Client: My target is thiamine-phosphate pyrophosphorylase from Actinomycetes: MLELTCAVAEAVHAARPATRVLVDDRPDVAWAARSRGAAVHGVHLGQDDLPVADARALLGPEAIVGLTTGTPELVRAAEAQRDLLDYIGAGPYRRTPTKESGREPLGVDGYPELVAATALPIVAIGDVTCADAAALAGTGVAGVALVRAVMEAEDPGAVVREVLAGFGALPSRFPYFPVIVKYPRDDRSEKS

My starting nanobody is: QVQLVESGGGLVQAGGSLRLSCAASGYTSSIQVMGWFRQAPGKEREGVAAMVVSTGYALYADSVKGRFTISRDKGKNTVYLQMDSLKPEDTATYYCAARSPDNETHDYDHWGQGTQVTVSS

The predicted pose of the binder on its target:
Amino acid sequence: MLELTCAVAEAVHAARPATRVLVDDRPDVAWAARSRGAAVHGVHLGQDDLPVADARALLGPEAIVGLTTGTPELVRAAEAQRDLLDYIGAGPYRRTPTKESGREPLGVDGYPELVAATALPIVAIGDVTCADAAALAGTGVAGVALVRAVMEAEDPGAVVREVLAGFGALPSRFPYFPVIVKYPRDDRSEKS
Amino acid sequence: QVQLVESGGGLVQAGGSLRLSCAASGYTSSIQVMGWFRQAPGKEREGVAAMVVSTGYALYADSVKGRFTISRDKGKNTVYLQMDSLKPEDTATYYCAARSPDNETHDYDHWGQGTQVTVSS
């Protein structure tokens, strides 16, 4: 895990230094990578992961810390911690069979209420495609999470450029590009 | 103005145990995180364990999980590293480090002088 994380961070930095690399679910891996000087910029946490305050303290003020939400109640809870967070994820956008599955999909229409409940930037998650990005940009979300679309593309760079063009028509309120890179994971650990 | 004083290093046989101590003095109210790092000859320095001082929450490198425990003495600004089931690959100079909340990077702003741990086969 650590060696792969450092290798990915190095490759991303060499290709585009402005891209931020976040580690999903593993603040210990992010901490170890940053301790070695790797260009790992932070973590994205689930509700059952390390508490946000502890992750912030361990990773420092420059780290990007994000948190998964998906309901108005969870978004309001995240707003109460907004000084410790850089963004939140909200999903699922589309019905998916994930460990977070069982929630009603938000669709395009589900996001304006969540955006209104917080000053935090919201990233739409849960089977978002390139085609969805422009509609979602109009809801007030700050970005989208694309895992399948990027991992399956013949030209991942073209997919990313298309998404950024959709958001590039709106002023960015996040000081970093709103692209979240997640590592592919073997589903065995989630289903064992 | 924070001083870190390490102790407890030495020579130990594989399978043995050792406890390192790190006493912090000076403006210790500014310390948010205490950590242990190590560096073996010819290798880069690596993080071993870290603790949020206020909450006691700890994390560990995968290579030491289940064998090492970071802890603190309430009422003193002393942090310990209990090292059990030691292996020859744990041989390194171990450093205590601290980070203040005002540090704007992931770098630790205070470091001890290091203490040698040697694990013989």

Where does it sit?

Consultant: On a largely helical patch of the target, including Asp28, Trp31, Asp54, Ala57 and Leu58, bordered by loop residues such as Leu50 and Glu62. Numbering is sequential along each chain, not by an antibody scheme. All structures and binding effects here are computed, not measured. Each trial substitutes binder residues in the reference, the best design so far.

Client: The first trial changes valine 52 to arginine and tyrosine 57 to glutamate, in CDR2. Val52 rests on target Ala57 and Leu58, and Tyr57 on target Leu50 and Leu58. Does binding go down?

Consultant: Yes, predicted binding falls sharply, with no reliable pose. Two charges against a greasy patch may be costly.

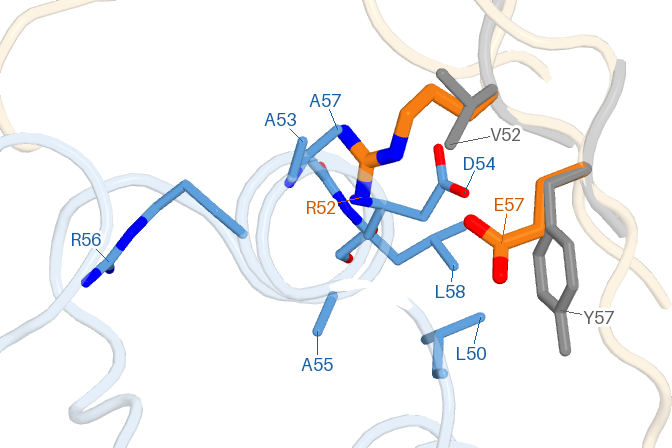
Valine 52 to arginine and tyrosine 57 to glutamate near target Leu50, Ala57 and Leu58, with old side chains gray, new ones orange and target residues blue. Only one of the repeated predictions is pictured each time, with dashes for its possible hydrogen bonds; a bond that most other predictions lack is treated as absent in the text.

Client: CDR3's Tyr108 hydrogen-bonds to target Trp31. What is your verdict on tyrosine 108 to leucine?

Consultant: Unfavourable; predicted binding drops. Leucine makes no lasting contact. Binder Phe37 reaches Trp31, but Val52 and Tyr57 leave target Leu58, and Arg99 loses its bond to target Ala57's backbone. Tyrosine probably helps position the binder.

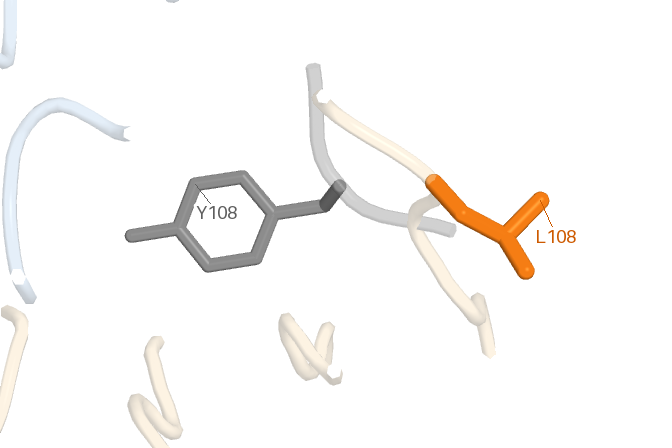
Tyrosine 108 to leucine, with no target residue close enough to draw.

Client: Ala50 lies against target Trp31, and Thr55 hydrogen-bonds to target Asp54. Is alanine 50 to tyrosine with threonine 55 to histidine worse than the reference?

Consultant: Yes, far worse in the prediction, and its placement is uncertain. Either ring could crowd a spot that held a small residue.

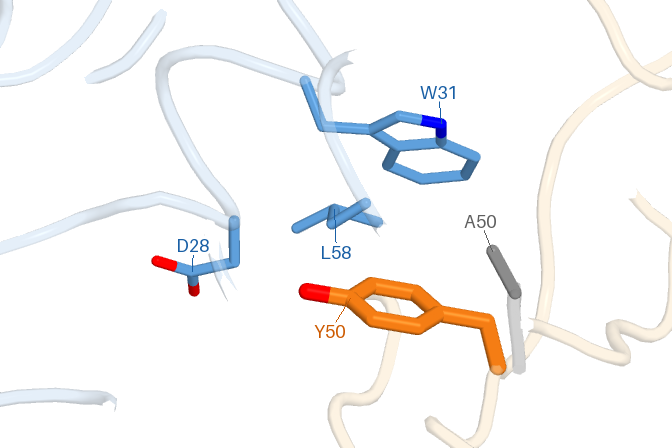
Alanine 50 to tyrosine beside target Asp28, Trp31 and Leu58.

Client: Take tyrosine 57 to leucine with tyrosine 108 to glutamine, at the contacts with target Leu50, Leu58 and Trp31. The effect?

Consultant: Decline, predicted to be large. No convincing pose emerges; shorter replacements may leave gaps at both spots.

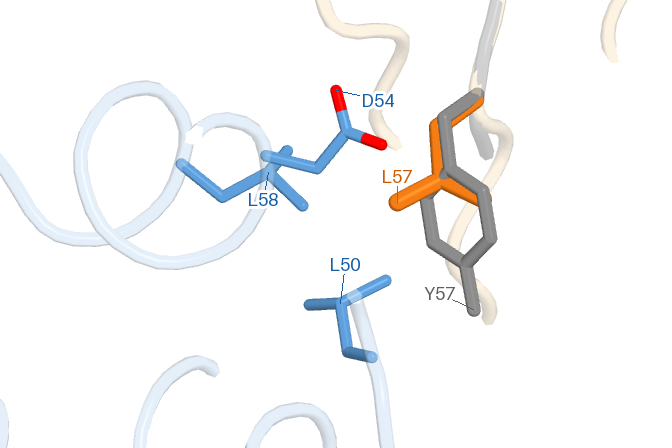
Tyrosine 57 to leucine near target Leu50, Asp54 and Leu58.

Client: CDR1's Gln32 touches target Ala57, while CDR3's Thr105 has no regular partner. After glutamine 32 to methionine and threonine 105 to tyrosine, does binding fall?

Consultant: Yes, steeply in the model, which cannot place the binder with confidence. The old contacts do not explain why.

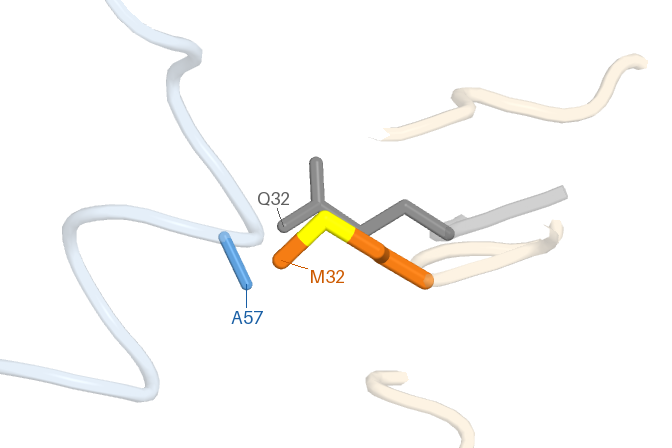
Glutamine 32 to methionine beside target Ala57.

Client: How do you judge tyrosine 57 to tryptophan with leucine 59 to asparagine? Tyr57 covers target Leu50 and Leu58; Leu59 nestles among target Asp28, Trp31 and Leu58.

Consultant: Strongly unfavourable for predicted binding, with no settled pose. Asparagine may be too polar for that niche, or tryptophan too broad for its own.

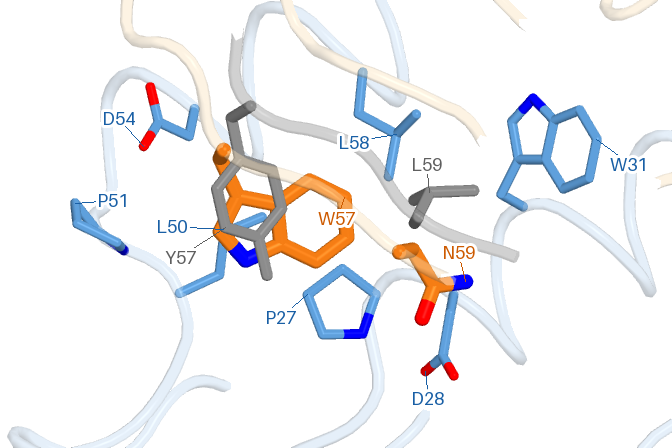
Tyrosine 57 to tryptophan and leucine 59 to asparagine near target Asp28, Trp31, Leu50 and Leu58.

Client: Now leucine 59 to valine, in that niche, with asparagine 103 to serine, where CDR3 grazes target Pro61. Is this worse than the reference?

Consultant: No, it is predicted to be better and becomes the reference. Both new residues keep their old partners. Binder Asp62 gains target Leu2, loses its salt bridge to target Arg26 and escapes the like-charged target Asp28; binder Val33 leaves target Leu58. Compact valine may fit more comfortably, though neither substitution is isolated.

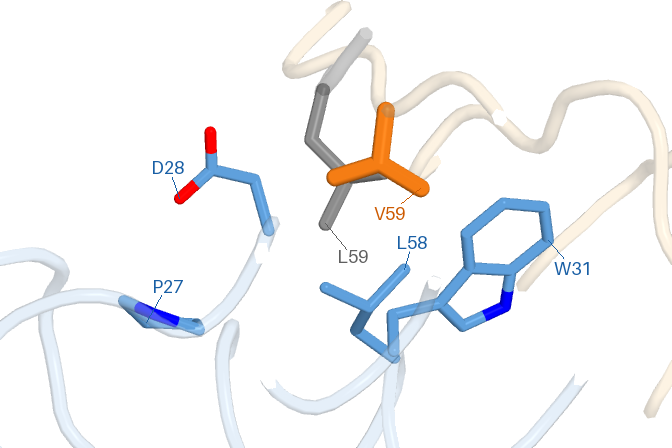
Leucine 59 to valine among target Pro27, Asp28, Trp31 and Leu58.

Client: Val59 now occupies the niche, and Tyr108 only brushes target Trp31. A verdict on valine 59 to glutamate with tyrosine 108 to phenylalanine?

Consultant: Decline, a severe one by prediction, without a dependable pose. Glutamate would plausibly repel target Asp28, although the lost tyrosine hydroxyl could also matter.

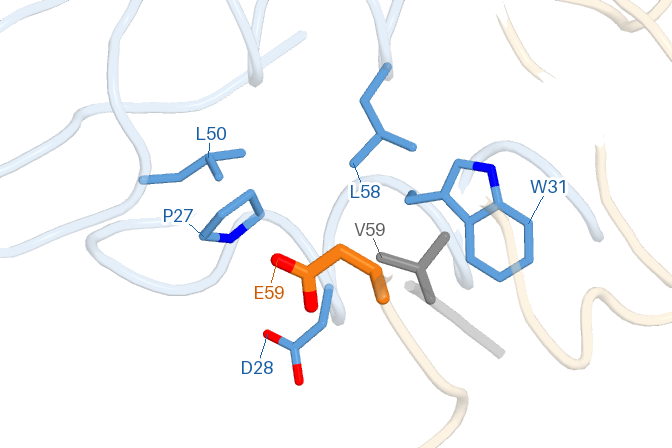
Valine 59 to glutamate near target Asp28, Trp31 and Leu58.

Client: Thr55 now rests against target Asp54, and Val59 is still beside target Trp31. Do threonine 55 to tyrosine and valine 59 to tryptophan lower binding?

Consultant: Yes, computed binding drops greatly, and the pose is unresolved. I suspect crowding at one or both positions.

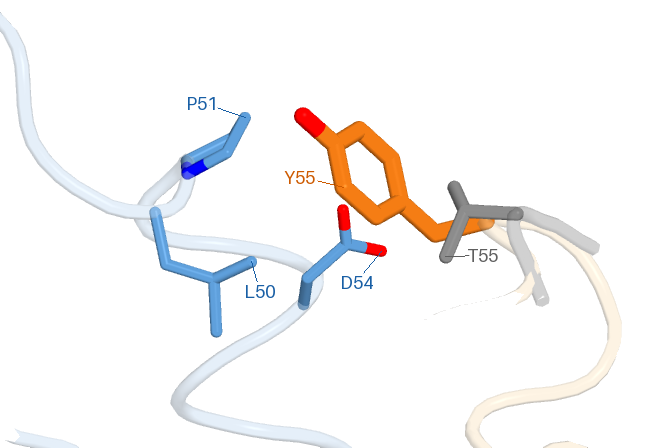
Threonine 55 to tyrosine near target Leu50, Pro51 and Asp54.

Client: What is your verdict on glutamate 104 to lysine? That CDR3 residue has no consistent target contact.

Consultant: Neutral; predicted binding is about flat, so the reference stays. Lysine just reaches target Glu62. Binder Arg99 gains target Gly60 but loses its bond to target Ala57, and binder Asp62 leaves target Leu2. The charge attraction is probably too peripheral to count for much.

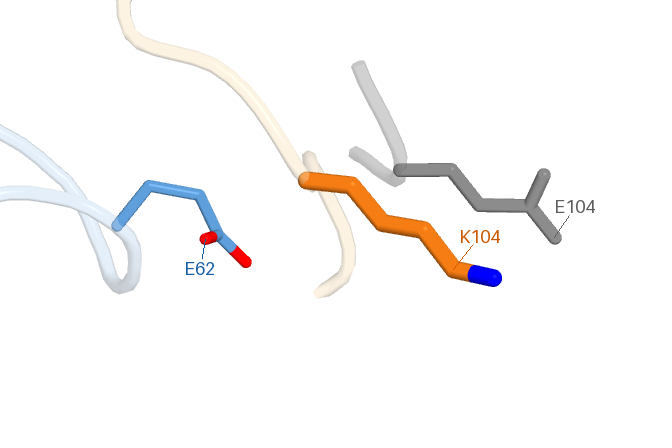
Glutamate 104 to lysine near target Glu62.

Client: Is valine 59 to phenylalanine, between target Asp28, Trp31 and Leu58, worse than the reference?

Consultant: Yes, it is predicted to be much worse, with no trustworthy pose. This substitution stands alone, so it suggests that being hydrophobic is insufficient: the niche accepts leucine or valine but seems too tight for a ring.

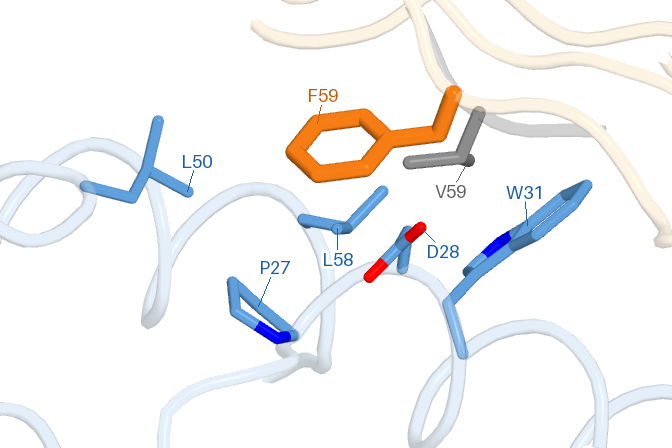
Valine 59 to phenylalanine among target Asp28, Trp31, Leu50 and Leu58.

Client: Pair glutamine 32 to tyrosine, at the contact with target Ala57, with valine 59 to tryptophan in the niche. In a word?

Consultant: Decline, modelled as large, with no clear docking position. Tryptophan's bulk could suffice, given phenylalanine's result, so we learn little about position 32.

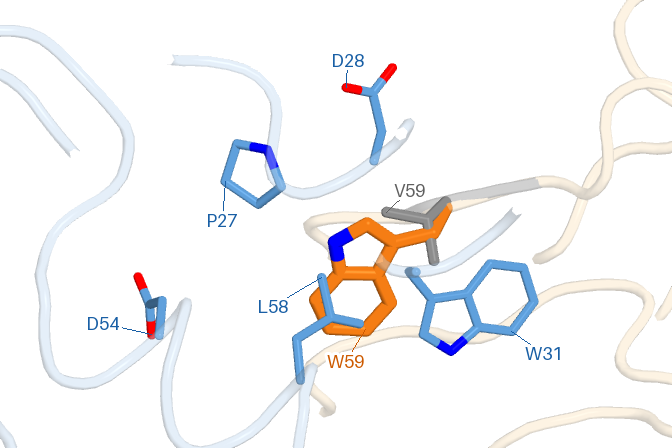
Valine 59 to tryptophan near target Asp28, Trp31 and Leu58.

Client: Tyr57 currently lies on target Leu50, and Tyr108 skims target Trp31. Does binding drop with tyrosine 57 to glycine and tyrosine 108 to serine?

Consultant: Yes, heavily in the prediction. Glycine scarcely meets target Asp54, and serine holds nothing steadily. Binder Phe37 gains target Trp31 and Ser35, and Val33 regains target Leu58, while Gln32 and Asp62 lose contacts. That rearrangement apparently cannot replace two large side chains.

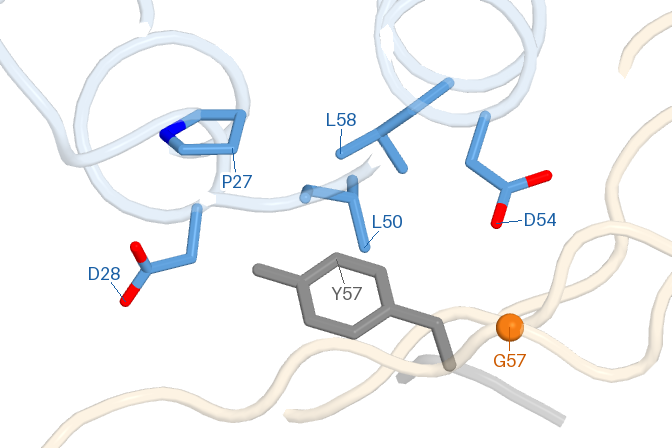
Tyrosine 57 to glycine near target Leu50, Asp54 and Leu58.

Client: How would you rate valine 33 to glycine with aspartate 107 to glycine? CDR1's Val33 touches target Ala57; CDR3's Asp107 has no stable partner.

Consultant: Very unfavourable for expected binding. Neither glycine keeps a target contact. Besides removing valine's packing, the pair may make the loops floppier.

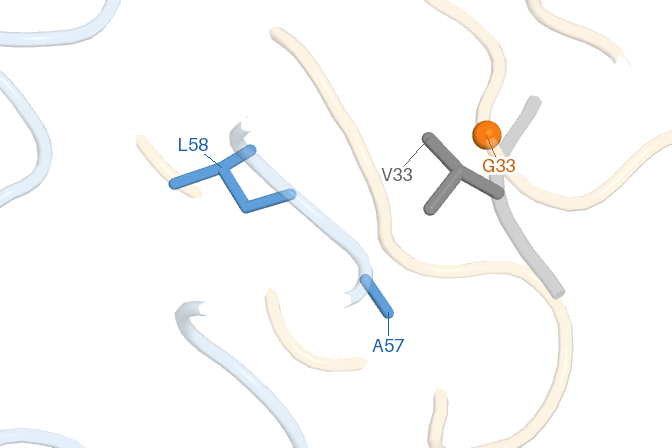
Valine 33 to glycine beside target Ala57 and Leu58.

Client: Thr55 sits against target Asp54. Is threonine 55 to serine worse than the reference?

Consultant: No, it is better by prediction and is carried forward. Serine restores the hydrogen bond to Asp54, and binder His106 gains one to target Glu62. Dropping the methyl group probably lets the hydroxyl aim more freely at the carboxylate.

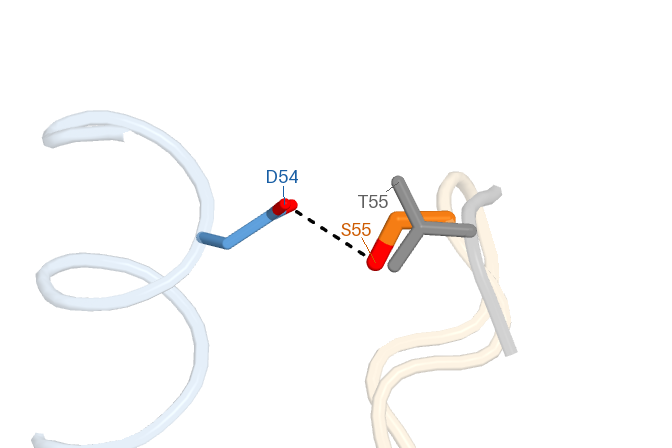
Threonine 55 to serine beside target Asp54.

Client: Val52 lies on target Ala57 and Leu58, while CDR3's His106 leans on target Arg34 and bonds to Glu62. A verdict on valine 52 to arginine with histidine 106 to isoleucine?

Consultant: Decline, computed to be large, with no credible pose. Arginine may again suit the nonpolar patch poorly, and isoleucine cannot make histidine's hydrogen bond.

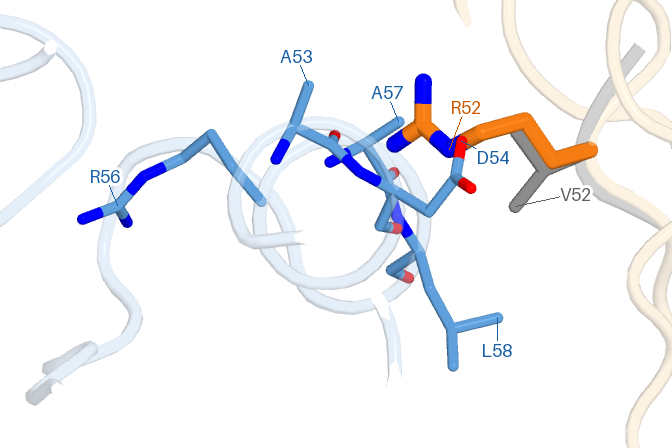
Valine 52 to arginine near target Arg56, Ala57 and Leu58.

Client: Ser55 bonds to target Asp54, and Tyr57 touches target Leu50. After serine 55 to arginine and tyrosine 57 to leucine, does binding go down?

Consultant: Yes, predicted binding weakens. Arginine forms a salt bridge with Asp54, and leucine touches Leu50 and Asp54, but binder His106 loses its bond to target Glu62. The bridge seemingly cannot offset the other changes.

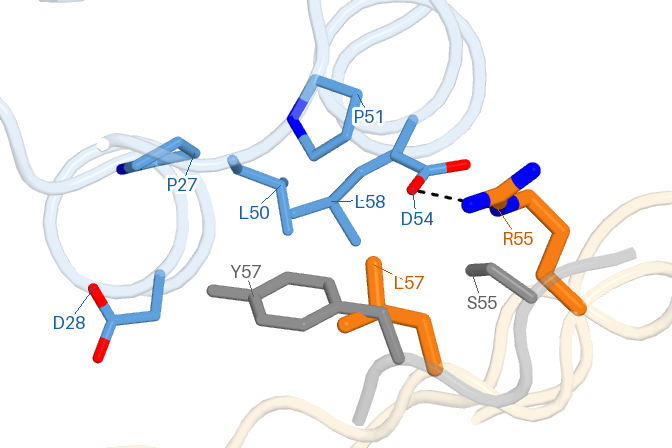
Serine 55 to arginine and tyrosine 57 to leucine near target Leu50, Pro51 and Asp54.

Client: Your verdict on tyrosine 57 to arginine with glutamate 104 to lysine? Tyr57 rests on target Leu50, and Glu104 now grazes target Pro61.

Consultant: Favourable; predicted binding rises, and both are kept. Arginine lies along target Leu50, Pro51 and Asp54, forming a salt bridge with the last. Lysine brushes target Pro61 and Glu62, and binder His106 gains a hydrogen bond to target Arg34. Arginine's long stem and charged tip plausibly suit this mixed surface. Lysine alone was neutral on an earlier reference, which points toward arginine without proving it.

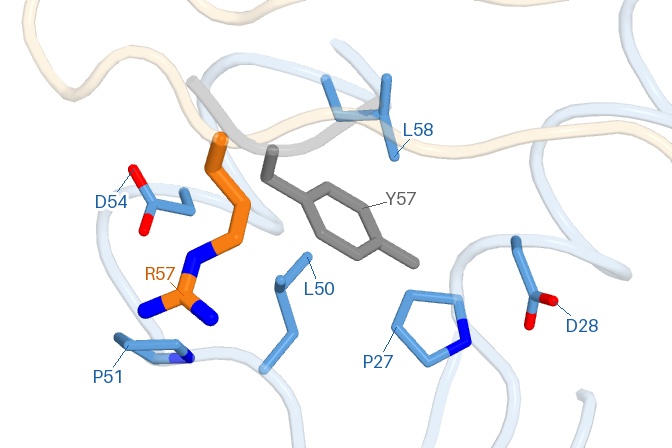
Tyrosine 57 to arginine near target Leu50, Pro51 and Asp54.

Client: Which design is best overall?

Consultant: That one, carrying Ser55, Arg57, Val59, Ser103 and Lys104. It has a confident modelled interface and is predicted to bind far better than the start: QVQLVESGGGLVQAGGSLRLSCAASGYTSSIQVMGWFRQAPGKEREGVAAMVVSSGRAVYADSVKGRFTISRDKGKNTVYLQMDSLKPEDTATYYCAARSPDSKTHDYDHWGQGTQVTVSS

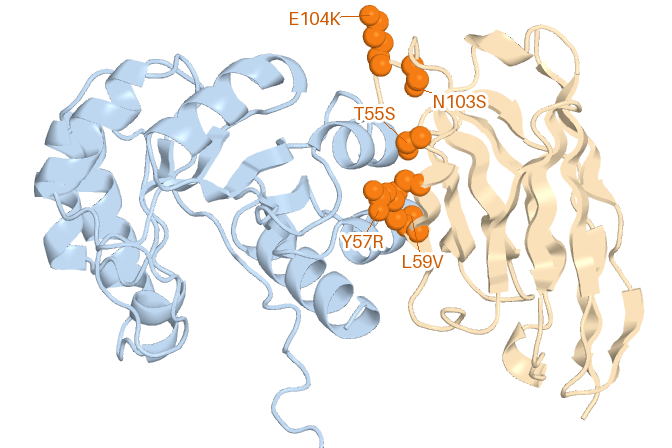
The whole final complex, target pale blue and binder pale orange, with side chains that differ from the start as orange spheres.

Client: So what does this target want?

Consultant: The predictions favour compact nonpolar binder residues against target Trp31, Ala57 and Leu58: Ala50, Val52 and Val59. Target Asp54 suits a small hydroxyl at binder position 55, with arginine reaching it from 57. In CDR3, they favour keeping Tyr108 for target Trp31, His106 for target Arg34 and Glu62, and Arg99 for the backbone of target Ala57 and Leu58.

They argue most directly against phenylalanine at 59 and leucine at 108. Less certainly, since these come in pairs, they discourage bulk at 50 or 55, arginine at 52, glutamate at 57 or 59, and stripping contact residues down to glycine.